The target is a DUF4280 domain-containing protein from Bacteroidota.

Target sequence: MGVLIQPEDGGTFEYIKDGATMICDKGSAPCQIKATKKVLTHNGVYSCSTIDKNPIVNTIDFAVCSITQKPCKGCISLLEWVDFKKDVFIEGKNALIDKTFINCAMGGKVQFLNSGQ

Starting binder: GPERIVELFRDEEEFREMFILFIEKLDKSSAEMLERIINGIEKNLRDAEEIQEDMEEDDEERREEAESFRIFLRRFLIVLRDWREILEEEEEQ

This is the structural model for those sequences.
Amino acid sequence: MGVLIQPEDGGTFEYIKDGATMICDKGSAPCQIKATKKVLTHNGVYSCSTIDKNPIVNTIDFAVCSITQKPCKGCISLLEWVDFKKDVFIEGKNALIDKTFINCAMGGKVQFLNSGQ
Amino acid sequence: GPERIVELFRDEEEFREMFILFIEKLDKSSAEMLERIINGIEKNLRDAEEIQEDMEEDDEERREEAESFRIFLRRFLIVLRDWREILEEEEEQ
């Protein structure tokens, strides 16, 4: 999990990349985020940003939700990311990092299990 | 309230169930939470135009699903704005 790791060339955290694993603490399965913006890291994968909270575009689906007992309907799109990198931008949107999270309006907390490496 | 929301989305069964559960939760939430959700949807709708330009033309089904979700958010926003106004009037009494 690395709390303090270098980005591709150094640092104390990991930037979130296309394919990073997300988990909701009320969901029944993880999913892999797909970045909207086509801005590559030096490893050749797209970087995720605060625009990446659309269930269809960003492939966000946590399967059965323990709050509703129904499939996840993507209510994370109704709120905003917290603890993103405030001074780094991916085409005008803040970069996501490993400590970034978003609360689902139904009551779940969505976090990253890995950064997409 | 909840009955009005259900009538607006009666023809969209898959989203209607989510609305019922979501609105019941909002009814117990603060006006601050409602405002945050309204702002979030407004930003998502603005971003949707930007996202649509970034989506490639080779996934027609996915584009249609994204458009359906955008329409859903727009309808939802209208209802939430009405609800915000109702709550503001109740606080003045």

Every structure and outcome here is a prediction, and none rests on a binding measurement.

The first step applies E17D/D47L/F69V to the starting binder, and predicted affinity falls. In the start, E17 on helix 1 forms a salt bridge with target K70, and D47 on helix 2 lies against target I51 while pairing with K93. F69 on helix 3 rests on target N54, P55, I56 and S77. The variant cannot be placed with confidence, so its contacts are unknown. Shortening one acid, removing another and shrinking an aromatic ring could each contribute. The start remains the template, the design on which further edits are made.

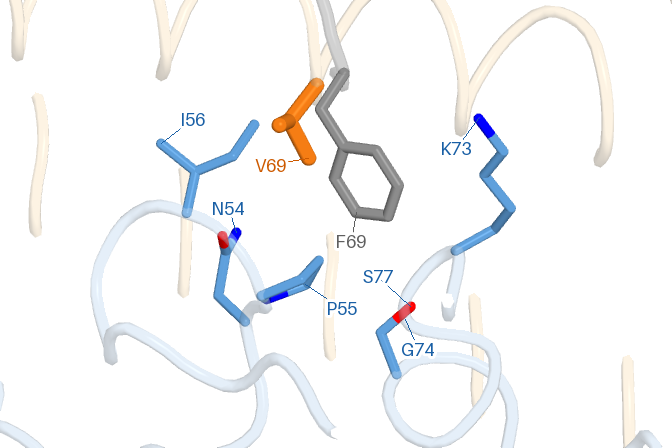
F69V, with the variant overlaid on the earlier pose near target N54, P55, I56 and S77; the old side chain is gray, the new one orange and the target's residues blue. In every panel, a dashed line is a polar contact in that particular model; the text counts only contacts that most of the models share.

With I37V/N44S, both on helix 2, the binder is predicted to bind more tightly. I37 only grazes target L78, L79 and A105, whereas the smaller valine settles against L78. N44 has little purchase on the target, but serine hydrogen-bonds to the backbone of target S77. Shorter side chains may let this helix sit more snugly, though either edit could be responsible. Both enter the template.

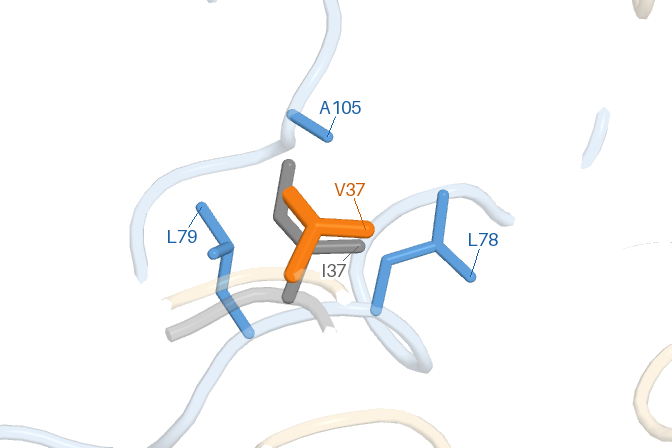
I37V beside target L78, L79 and A105.

Next, F22I on helix 1 is predicted to boost binding greatly. The phenylalanine touches target L78, A105 and M106; isoleucine keeps these and adds C75. Binder L21 also reaches target M106, although the binder's I5 and F9 leave target P55. A compact, branched side chain probably fits this hydrophobic patch better than a flat ring. The edit is carried forward.

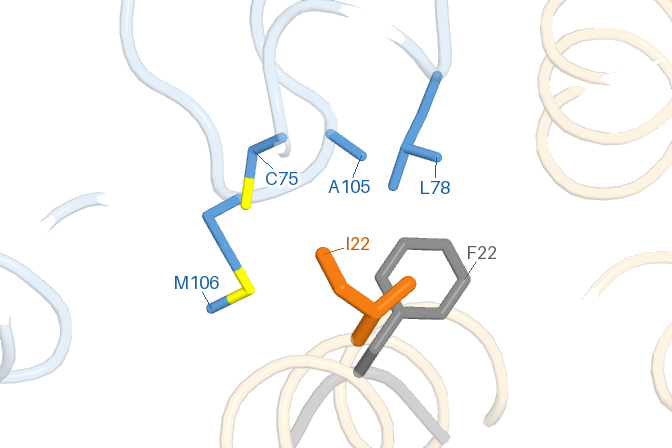
F22I among target C75, L78, A105 and M106.

Predicted affinity falls sharply with E17R/K25Y, both on helix 1. Arginine replaces the salt bridge to target K70 with two positive charges close together. Tyrosine keeps the contact that K25 makes with target M106 and adds A105. Charge repulsion is a natural suspect, but the tyrosine may share the blame. The template stands.

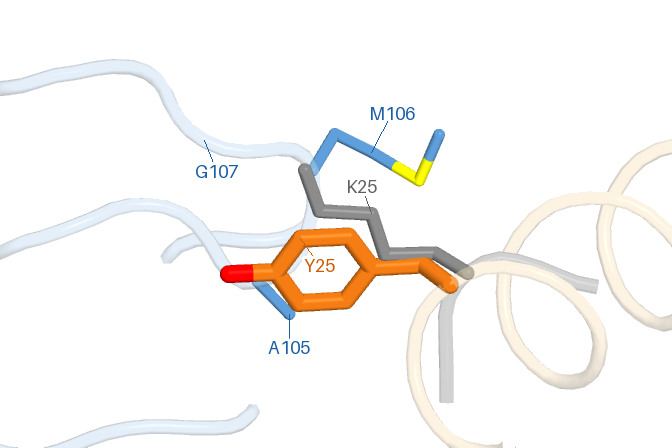
K25Y near target A105, M106 and G107.

N39R, on helix 2, leaves predicted affinity about the same. Asparagine and arginine alike only brush target E80, and the available opposite charge yields no salt bridge. The edit is not kept.

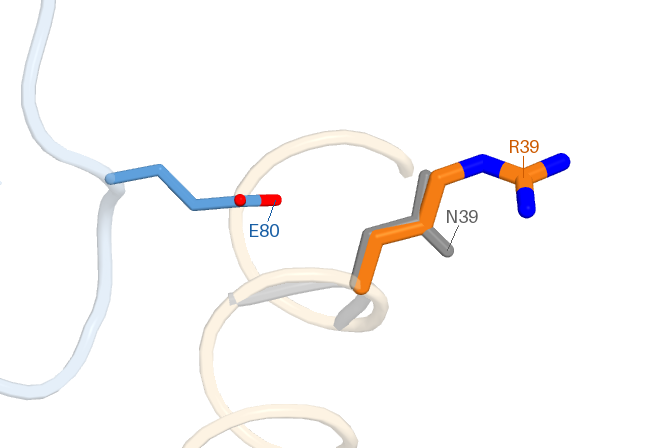
N39R and target E80.

After F15Y/L26M/E90L, the design is less likely to bind, by the model, and is set aside. F15 on helix 1 lies against target K73, a contact that tyrosine fails to hold, perhaps because its hydroxyl is awkward there. Binder positions 26 on helix 1 and 90 on helix 3 make no lasting contact before or after, though they could affect the binder's own fold.

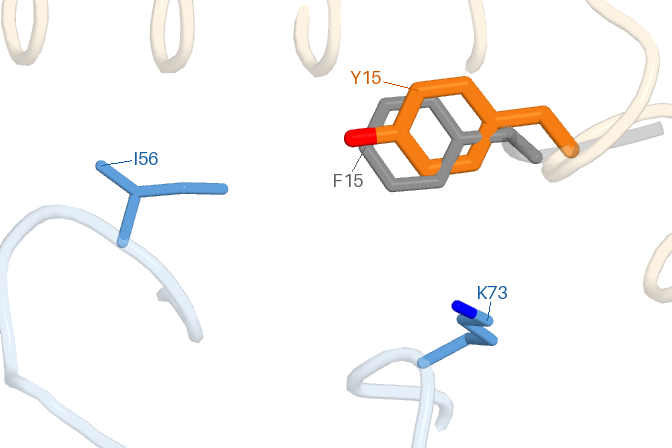
F15Y with target I56 and K73.

The helix 3 edits E61G/R62M/F76L make little difference to predicted binding, so the template stays. R62 hydrogen-bonds to the backbone of target I56 and V57, but also sits near the positive K34. Methionine gives up both the bonds and the repulsion and leans on I56, which may be an even trade. L76 touches target L78 as F76 does, and position 61 stays clear of the target.

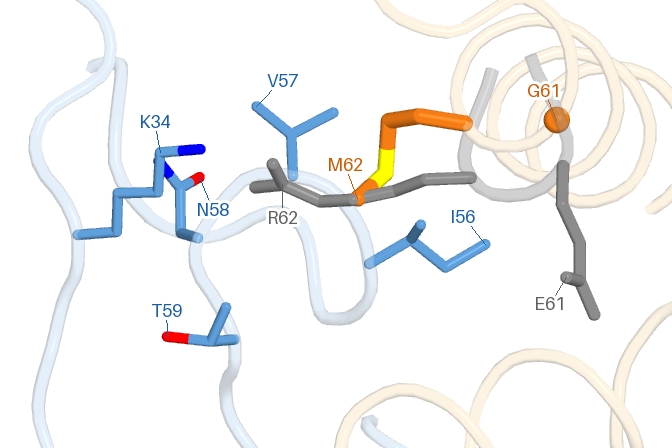
R62M and E61G near target K34, I56 and V57.

A48L, on helix 2, is predicted to diminish binding and is dropped. The alanine has no stable target contact, and leucine merely skims target N54. Meanwhile binder L21 loses target M106, binder M55 loses V57, and binder R62 loses its bond to I56. The added bulk may be nudging the binder out of position.

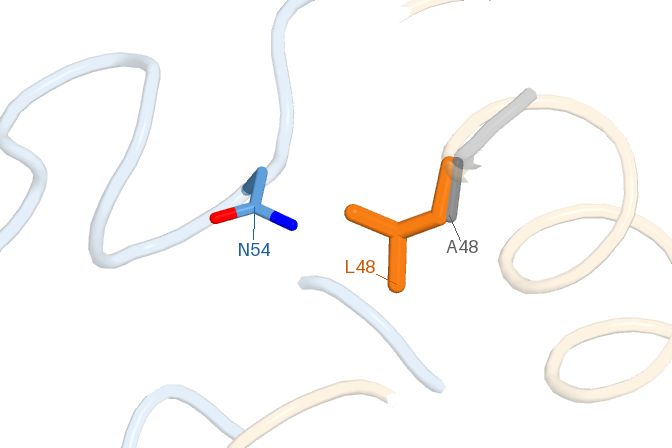
A48L beside target N54.

With K25I on helix 1, the binder is predicted to bind more weakly, and the template keeps its lysine. Both side chains contact target M106, so the local contacts do not explain the result. Lysine may suit the spot because its flexible stem can cover the methionine while its charge stays in water.

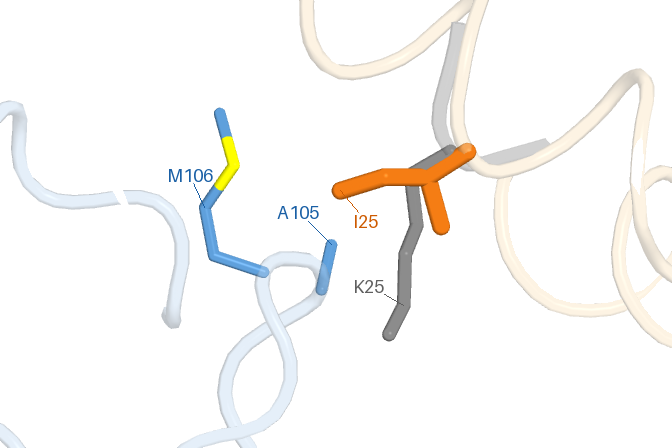
K25I near target A105 and M106.

Predicted affinity falls with L21M, one turn away on helix 1. Methionine meets target T68 and M106 just as leucine does. Farther off, binder M55 slips from target V57 and binder F69 from G74, while binder M33 gains L79. These shifts offer no clear cause, and leucine stays.

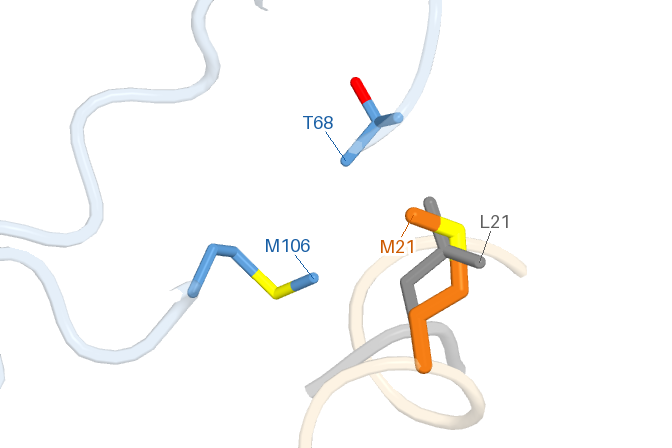
L21M with target T68 and M106.

The step M33F/N39R/F76L makes the design more likely to bind, by the model. On helix 2, M33 hardly reaches target L79, whereas phenylalanine sits against A105; R39 still only brushes target E80. On helix 3, L76 has a lighter hold on target L78 than F76, while binder V37 now engages it. Binder E17 and L21 both pick up target K73, the glutamate through a salt bridge. The new ring plausibly extends the hydrophobic interface, but it is never tested alone. All three edits join the template.

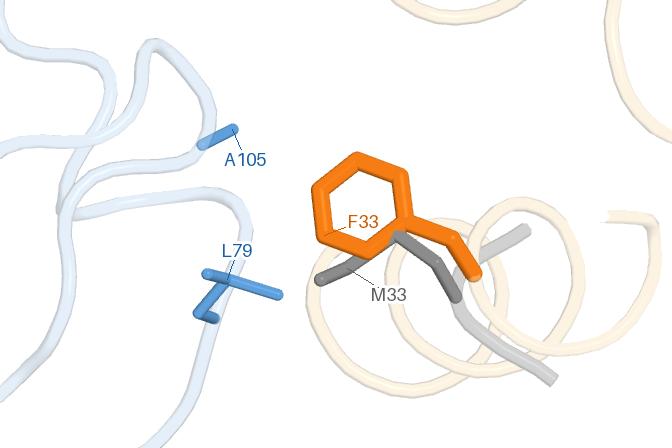
M33F near target L79 and A105.

L21M/K25G/L87A is predicted to diminish binding and is not adopted. On helix 1, methionine keeps target T68 but loses K73, and glycine all but abandons target M106, although binder I22 and L26 now touch it. The bridge from binder E17 to target K73 also goes. Position 87 on helix 3 is away from the target. Glycine may additionally loosen the helix, but the effects cannot be separated.

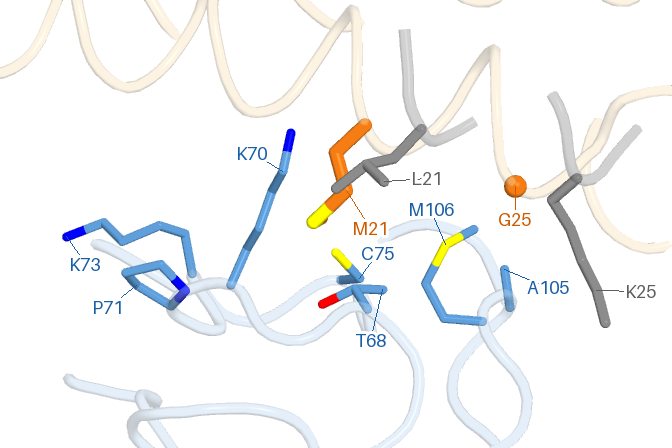
L21M and K25G near target T68, K73 and M106.

Predicted affinity holds roughly level with K43N/R62I. On helix 2, asparagine removes a positive charge near target K93 and hydrogen-bonds to K53. On helix 3, isoleucine escapes the repulsion from target K34, but surrenders the arginine's packing and backbone bonds for a faint touch on I56. Gains and losses may cancel, and the template is unchanged.

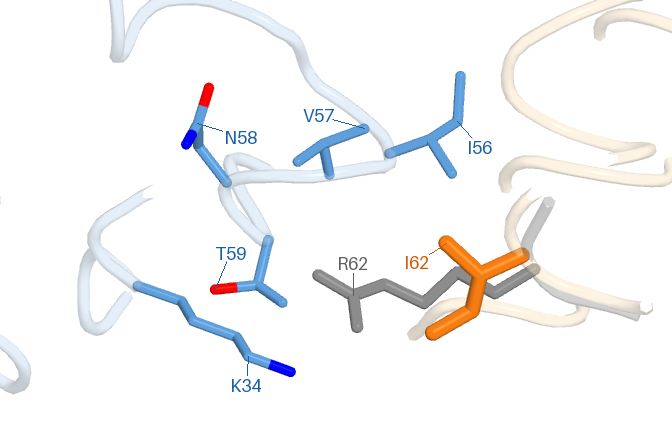
R62I near target K34, I56 and V57.

A48L, tried on the current template, is again predicted to bind more weakly. Leucine still scarcely meets target N54. Despite some new contacts elsewhere, the binder's M18, L21 and V37 lose target C75, K73 and L78, respectively. The repeat supports the idea that this helix 2 site prefers a small residue, and alanine stays.

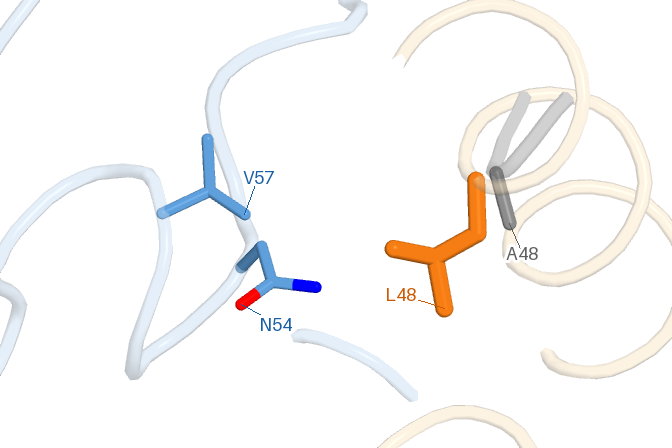
A48L near target N54 and V57.

L21M/R62M leaves predicted binding essentially unchanged and is not kept. On helix 1, M21 holds target T68 and K73 and adds M106. On helix 3, M62 loses the backbone bonds and the unfavorable charge, only grazing target K34, I56 and V57. The cost of methionine at 21 may therefore depend on its surroundings, or be offset here.

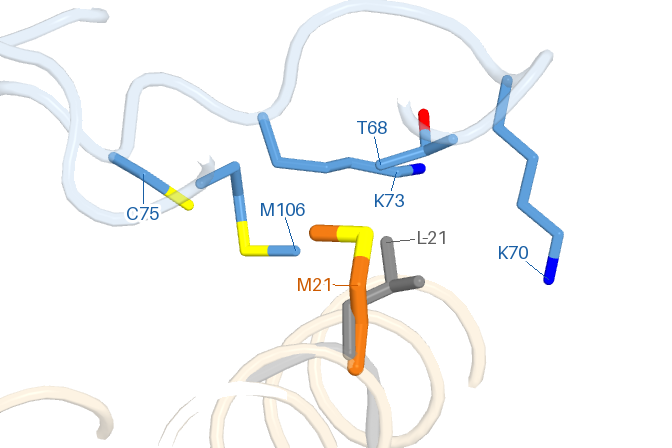
L21M with target T68, K73 and M106.

E13P, on helix 1, has no appreciable effect on predicted affinity. Neither residue keeps in contact with the target. Proline often disrupts helices but appears tolerated here, and the template retains its glutamate.

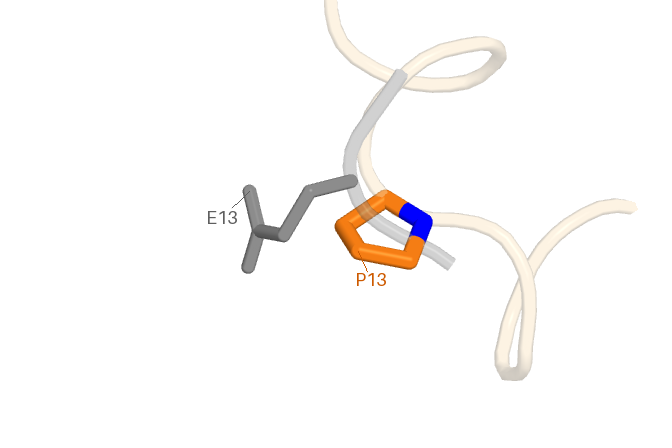
E13P, with no target residue near enough to be drawn.

The best design overall carries F22I/M33F/I37V/N39R/N44S/F76L. It has a confidently modelled interface and is predicted to bind far more tightly than the start.

Final binder: GPERIVELFRDEEEFREMFILIIEKLDKSSAEFLERVIRGIEKSLRDAEEIQEDMEEDDEERREEAESFRIFLRRLLIVLRDWREILEEEEEQ

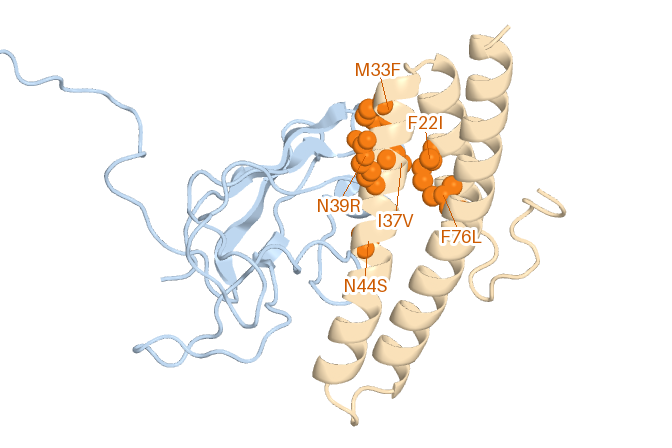
The final complex, with the target pale blue, the binder pale orange and the side chains that differ from the start as orange spheres.

The predictions favor a binder that covers the target's hydrophobic patch at C75, L78, A105 and M106 with well-fitted side chains. Isoleucine at binder position 22 has the clearest support, accompanied by M18, V37 and I41, with K25 over target M106 and L21 against T68 and K73. Binder F33 against target A105 and S44 bonding to the S77 backbone also belong to the favored design, though each arrives with other edits. A second surface, target N54 to V57, is covered by the binder's F69, I51, M55 and E65; binder position 62 alongside it tolerates several side chains.

Around these patches, the model favors acids facing the target's lysines: binder E17 for K70 and K73, and binder D47, E50 and D54 for K93 and K37. On the binder, it disfavors phenylalanine in place of isoleucine at 22, leucine at 48 and isoleucine at 25, while methionine at 21 brings no gain. Combined edits also argue, less firmly, against a positive charge at 17, tyrosine at 15 or 25, glycine at 25, and stripping the acid from 47 or the ring from 69.